The binder covers a mixed surface on the Clostridium antiterminator LoaP: strands bearing aromatic and charged side chains, the acidic loops beside them, and neighbouring helices. It is a nanobody, numbered sequentially along its chain, as is the target.

Target: MEMDKWYVLHVNTGCEDDVEKVLKRDIPEIEVRVFKREMMERKKNADFSKWQRVLRLLYPGYVFIYGELNTDVYYGIKNTPNVIRILGKNDVGGVPYPVPDYEMERILQFAGNNDTIEISKAVMKNNKIKIISGALCGMERFITKVDKRKGRVKVKFYLYDKPKEIEFCVDLKEP

Starting design: QVQLVESGGGLVQPGRSLRLSCAASGYTRRFRYRAWYRQAPGKQRELVASIYSGGMIIYADSVKGRFTISRDNGKNTVYLQMNSLKPEDTAVYYCNVGNDRYWGQGTQVTVSS

Backbone model:
Amino acid sequence: MEMDKWYVLHVNTGCEDDVEKVLKRDIPEIEVRVFKREMMERKKNADFSKWQRVLRLLYPGYVFIYGELNTDVYYGIKNTPNVIRILGKNDVGGVPYPVPDYEMERILQFAGNNDTIEISKAVMKNNKIKIISGALCGMERFITKVDKRKGRVKVKFYLYDKPKEIEFCVDLKEP
Amino acid sequence: QVQLVESGGGLVQPGRSLRLSCAASGYTRRFRYRAWYRQAPGKQRELVASIYSGGMIIYADSVKGRFTISRDNGKNTVYLQMNSLKPEDTAVYYCNVGNDRYWGQGTQVTVSS
Repeated sequence: MEMDKWYVLHVNTGCEDDVEKVLKRDIPEIEVRVFKREMMERKKNADFSKWQRVLRLLYPGYVFIYGELNTDVYYGIKNTPNVIRILGKNDVGGVPYPVPDYEMERILQFAGNNDTIEISKAVMKNNKIKIISGALCGMERFITKVDKRKGRVKVKFYLYDKPKEIEFCVDLKEP
Repeated sequence: QVQLVESGGGLVQPGRSLRLSCAASGYTRRFRYRAWYRQAPGKQRELVASIYSGGMIIYADSVKGRFTISRDNGKNTVYLQMNSLKPEDTAVYYCNVGNDRYWGQGTQVTVSS
């Protein structure tokens, strides 16, 4: 099998960016991605509420790789500090297994700019959310919950056929 | 040590077409990912289209249906066919390969009547 595929590395939580840096340096024959989303969050313990733009991991503990998982690449990854394992289809004792193409296509469509899902602009019409512009545009059917007071939505993603709801900020505009 | 050279930009009227090319040379590693980005004045660089060695293609929503990315591995070249051009497509277009490591110098596309 000589086709390039996507795989996921399970890494120690908090080490995702460090693992990405090391793999890009030491195994340049693969593409390495850490996906993030832009959020607006309140700063705690301030005298007053301040909203800050922050980047949060889309999949904490996961680093995505693209390429051929030959013997040299496999052991290079396994010998990389903070990598726990390469995910398989059955997490218990499984052999590394590629991420289905359709799952990756959705992630990549959202995270095109610097592997970061930016805050989308949205409006509420007739108690339904409509995305005007940004990464969530055209993806309204995958929105499972809207919190219009906080400007948050939950979007359903799949990874290895397992669903996960991920929260995103939206910039709610007046019509 | 990869050098990327974009070509094919220019000034065109709305509704017309352009074809961009990006030739790579000095490449010592296998290409797995090739992309076109663009940057309009005062804006951040944004992804336009990307193509992976396995055939997966991603388009920005704003160009879907109008632009087509393709490649010729024998010539180590990637193309962007841009149809139905709009003033909003005006930007410097950049070619990118290798984990965002290698960038071309850019080619200007201007769409105006």

Every structure and binding effect described here is a computational prediction, not a measurement. Mutations are always in the binder, and each mutant is built from and compared with the reference, the best design so far.

## Mutant 1: R30T, S53G, G98D

Binder R30 forms a salt bridge with target D4, S53 hydrogen-bonds to target D4 and Y66, and G98 grazes target E31. With all three mutations, the binder is predicted to bind far less tightly. No reliable pose emerges. Removing two partners of D4 and placing an acid near E31 could each contribute.

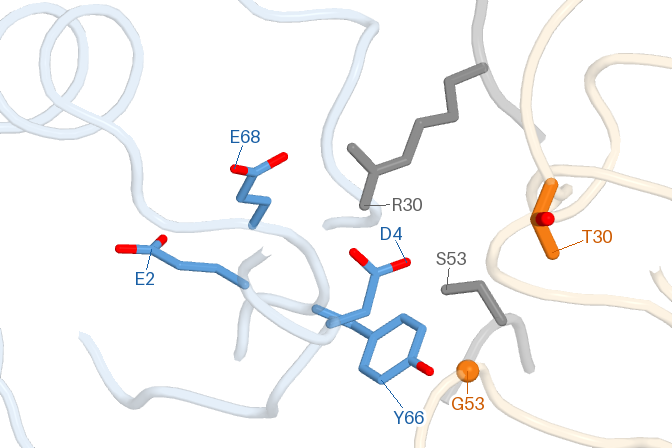
S53G and R30T near target D4 and Y66, with old side chains gray, new ones orange and target residues blue. Throughout, dashed lines are the polar contacts of just the one model drawn; some don't hold up in repeat predictions, and the text doesn't count them.

## Mutant 2: M56L

M56, in CDR2, lies against target helix residues D101 and E105. As a variant of the reference, M56L is a much weaker binder in the prediction, with no dependable placement. Branched leucine may fit this setting less easily than flexible methionine.

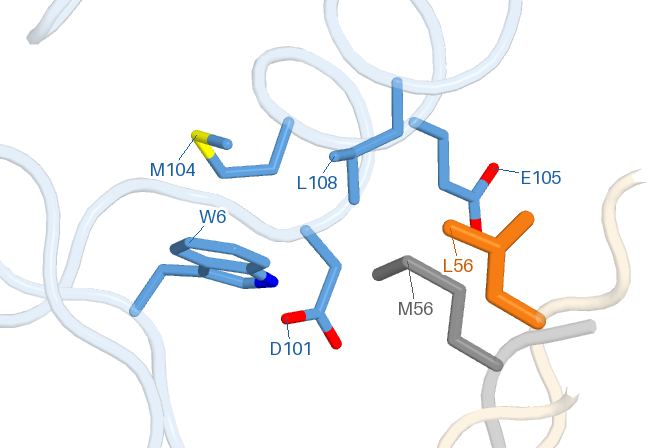
M56L beside target D101, M104 and E105.

## Mutant 3: R30K, Y52N

R30 pairs with target D4, while Y52 rests on target W6, Y66 and L108. This mutant, set against the reference, is predicted to be far weaker, and its position is unresolved. Lysine keeps the charge, so the likelier cause is small, polar asparagine replacing a ring on a hydrophobic patch.

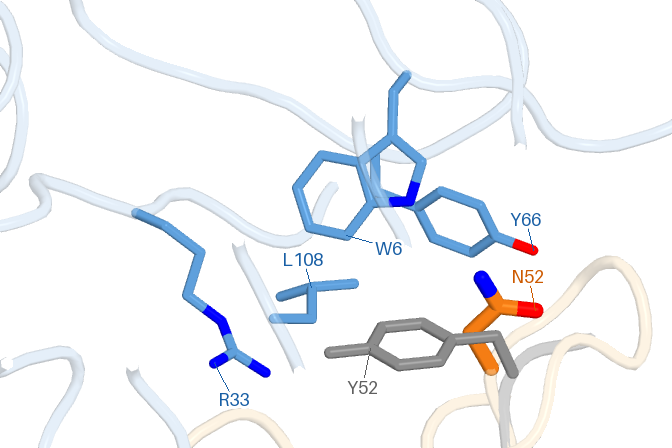
Y52N near target W6, Y66 and L108, overlaid on the reference pose.

## Mutant 4: Y52V, S53K, N99A

Y52 covers the hydrophobic patch and S53 bonds to target D4 and Y66. N99, in CDR3, contacts target K24 and E31 and hydrogen-bonds along target residues I30 to V32. Together, the changes sharply decrease predicted affinity, leaving no credible pose. Lost ring packing, crowding by lysine and lost amide bonds are all plausible causes.

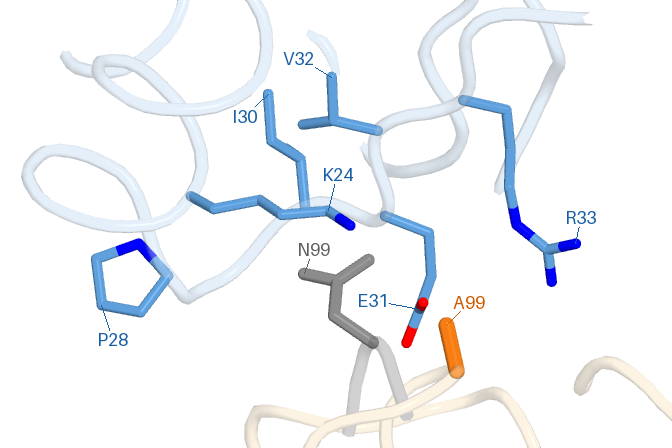
N99A near target K24, I30, E31 and V32, overlaid on the reference pose.

## Mutant 5: Y52F

Y52 touches target W6, Y66 and L108, and this mutation removes only its hydroxyl. With Y52F, the binder is predicted to bind more tightly, and it becomes the reference. F52 keeps all three contacts. The hydroxyl had no evident hydrogen-bond partner on the target, so a purely nonpolar ring is probably cheaper to bury.

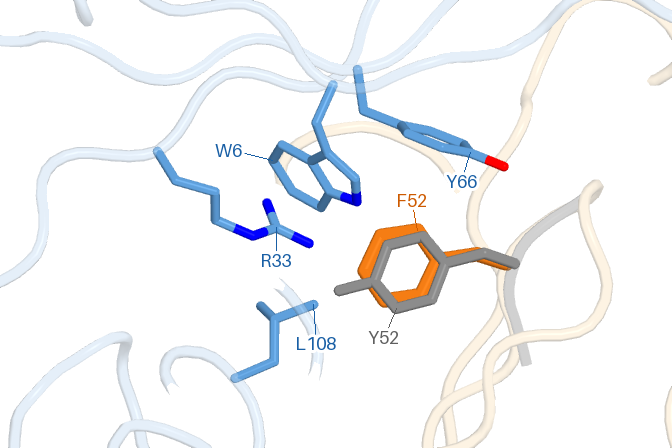
Y52F among target W6, Y66 and L108.

## Mutant 6: F31I, F52Y, M56L

F31 has no persistent target contact, F52 occupies the hydrophobic patch, and M56 leans on target E105. As a variant of the reference, this mutant is a weaker predicted binder.

The mutated positions keep their partners, but the pose shifts. Binder Y33 moves from target E31 to N113, L47 loses its packing on target G112, and N99 leaves target K24. Binder Y37 and Q44 gain bonds to the target backbone. Restoring the hydroxyl at 52 probably accounts for some of the decline.

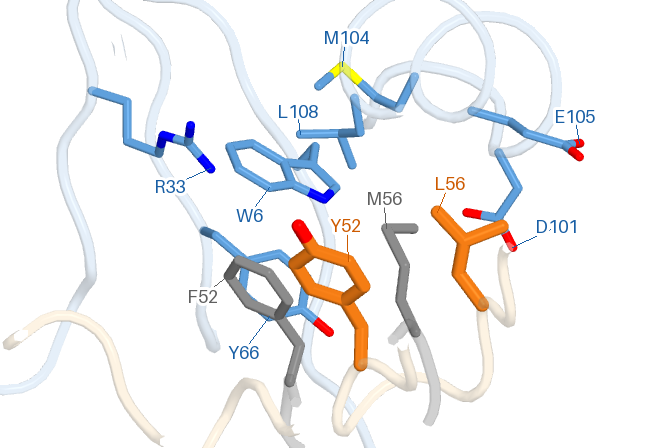
F52Y and M56L near target W6, Y66, E105 and L108.

## Mutant 7: R29Y, I58V

In the reference, R29 has no stable contact, and I58 sits on target L108 and Q109. The double mutant, set against the reference, is a stronger binder in the model, and both mutations are kept. Y29 now lies on target loop residues P28 and E29, while V58 retains the helix contacts. Ring packing against proline may explain the gain, although neither change is tested alone.

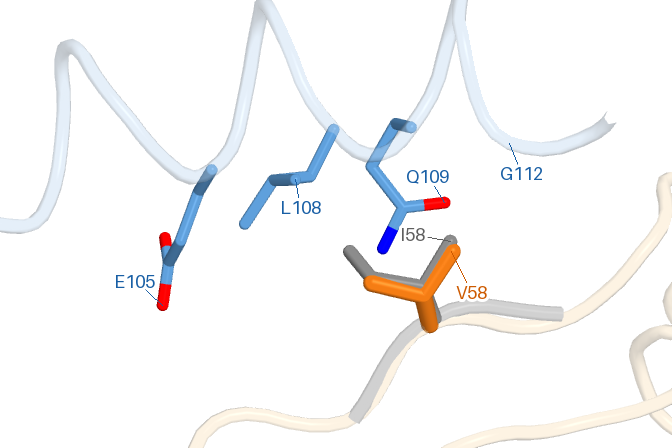
I58V beside target E105, L108 and Q109.

## Mutant 8: Y33N, N99E, R101Y

Y33 rests on target E31. N99 bonds to target residues I30 through R33, and R101 bonds to the backbone of target K24 and touches P28. These changes greatly decrease computed affinity, and no trustworthy pose remains. Glutamate at 99 cannot donate the amide's hydrogen bonds and may repel target E31, though the other two mutations also disturb contacts.

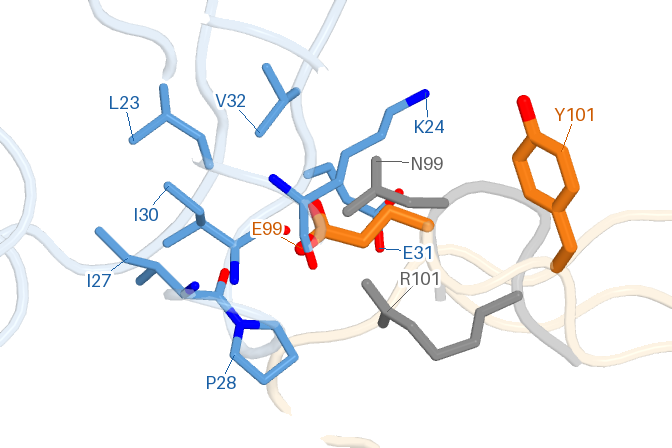
N99E and R101Y near target K24, P28 and E31, overlaid on the reference pose.

## Mutant 9: M56L

M56 contacts target D101 and E105 in a reference that now carries Y29, F52 and V58. With M56L, the binder is expected to bind far less tightly and has no settled placement. The improvements so far evidently do not make this swap acceptable on its own.

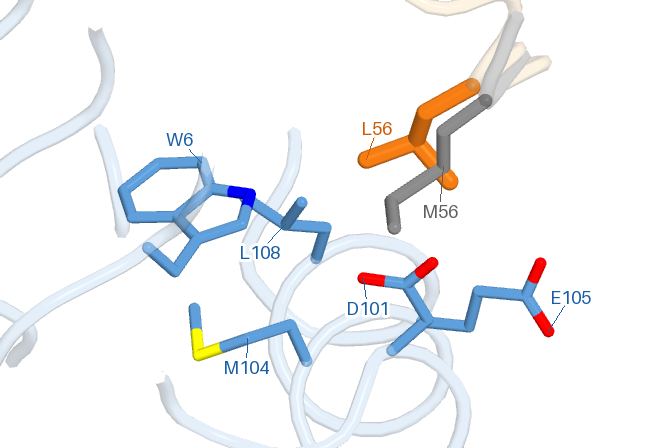
M56L near target D101, M104 and E105, overlaid on the reference pose.

## Mutant 10: R30K, M56L, V58I

R30 pairs with target D4, M56 meets target D101 and E105, and V58 touches target L108 and Q109. As a variant of the reference, this mutant is predicted to be much weaker, with an uncertain pose. M56L alone has a similar effect here, so little can be learned about the other two changes.

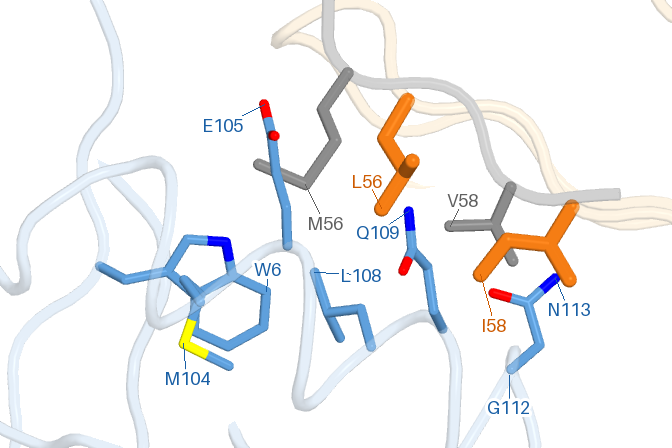
M56L and V58I along target E105, L108 and Q109.

## Mutant 11: Y33R, R34M

Y33 lies against target E31, and R34 makes no lasting target contact. This mutant, set against the reference, is a stronger predicted binder and replaces it.

Binder R33 packs on target E31 and R33, despite sharing the latter's charge, while M34 has no steady contact. Binder D100 gains a salt bridge to target R33, which loses its bond to N99, and binder Y27 bonds to the backbone of target P28. These indirect gains may outweigh the repulsion, but neither mutation can be credited separately.

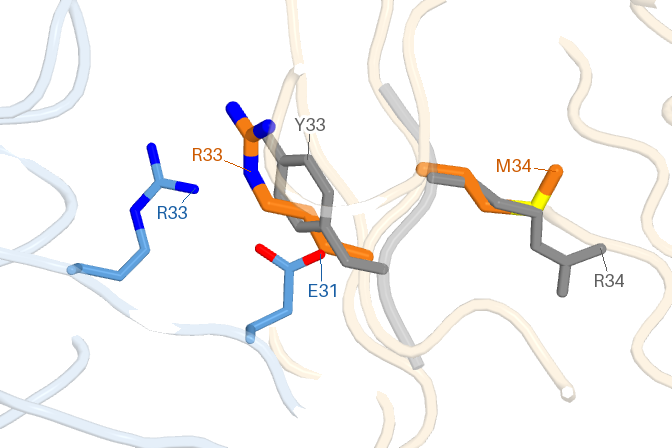
Y33R and R34M with target E31 and R33.

## Mutant 12: F52S, G98L

F52 covers target W6, Y66 and L108, and G98 only brushes target E31. The two changes markedly decrease predicted affinity, and the binder finds no convincing position. Serine would leave the hydrophobic patch largely uncovered, and leucine may crowd the space beside E31.

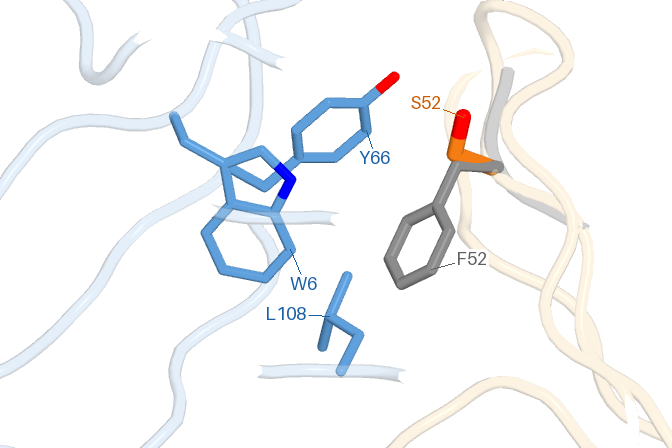
F52S near target W6, Y66 and L108, overlaid on the reference pose.

## Mutant 13: R30K, M56L, D100N

R30 pairs with target D4, and M56 touches target D101, M104 and E105. D100 forms a salt bridge with target R33 but also sits near the like-charged target D115. With these mutations, the binder is predicted to bind more tightly, and all three carry forward.

K30 preserves the salt bridge, L56 touches only E105, and N100 grazes target R33 and D115. Binder N99 regains its bond to target R33. Relieving the repulsion with D115 may help. The contacts do not explain why leucine at 56 is now tolerated.

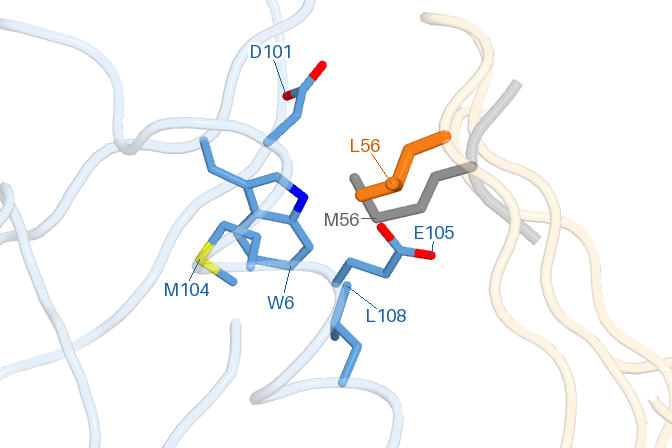
M56L beside target D101, M104 and E105.

## Mutant 14: Y27L, N100D

Y27 hydrogen-bonds to the backbone of target P28, and N100 lightly touches target R33 and D115. As a variant of the reference, this mutant is weaker in the prediction. L27 holds no steady contact, D100 merely grazes target K24 without restoring its salt bridge, and N99 loses its bond to target R33. The result fits a preference for a neutral residue at 100, but losing Y27 could equally explain it.

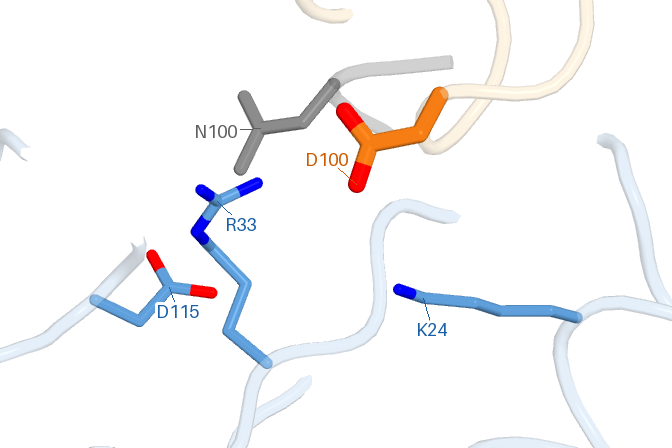
N100D with target K24, R33 and D115.

## Mutant 15: R32G, N99A

R32 packs on target D4, Y66 and G67, forms a salt bridge with D4, and bonds to the backbone of target E29. N99 bonds along target I30 to R33. This mutant, set against the reference, is a far weaker predicted binder. It adopts a different pose, with G32 scarcely reaching target D4 and Y66, and A99 against target I30 and Y66. Removing both polar anchors probably releases the original orientation.

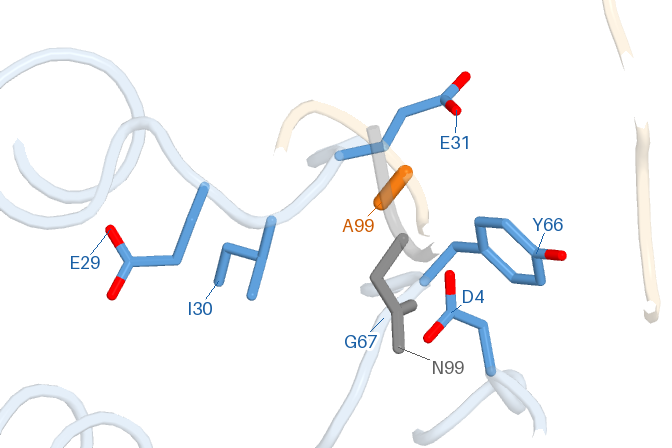
N99A near target I30, E31 and Y66, with the reference overlaid on the mutant's pose.

## What the predictions favor

The best design is mutant 13, which combines R29Y, R30K, Y33R, R34M, Y52F, M56L, I58V and D100N. It is predicted to bind far better than the start, with a confidently modelled interface.

Final design: QVQLVESGGGLVQPGRSLRLSCAASGYTYKFRRMAWYRQAPGKQRELVASIFSGGLIVYADSVKGRFTISRDNGKNTVYLQMNSLKPEDTAVYYCNVGNNRYWGQGTQVTVSS

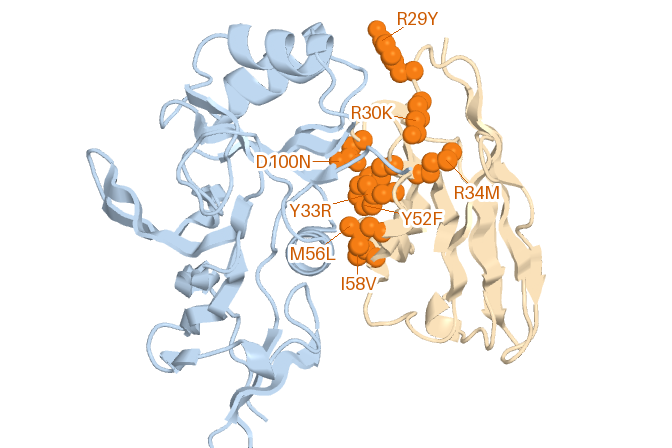
The final complex, with the target pale blue, the binder pale orange and side chains that differ from the start as orange spheres.

The predictions favor an aromatic ring at binder position 52 over target W6, Y66 and L108. Phenylalanine over tyrosine is the only gain isolated to one mutation. Around it, the modelled interface relies on cations at 30 and 32 for target D4, serine at 53 for D4 and Y66, and asparagine at 99 for the strand around target E31.

At the edges, the favored design has tyrosines at 27 and 29 for the target's P28 loop, arginine at 33 against target E31, valine at 58 on the helix, and neutral asparagine at 100. These preferences come from combined mutations and are less certain. Framework residues Y37 and L47 complete the interface at target G112 and N113.

The predictions argue against small side chains at 52 and against replacing R32, S53, G98 or N99, although each was changed only in company. They also warn against M56L alone: leucine appears in an improved design only alongside K30 and N100, on a background carrying R33 and M34.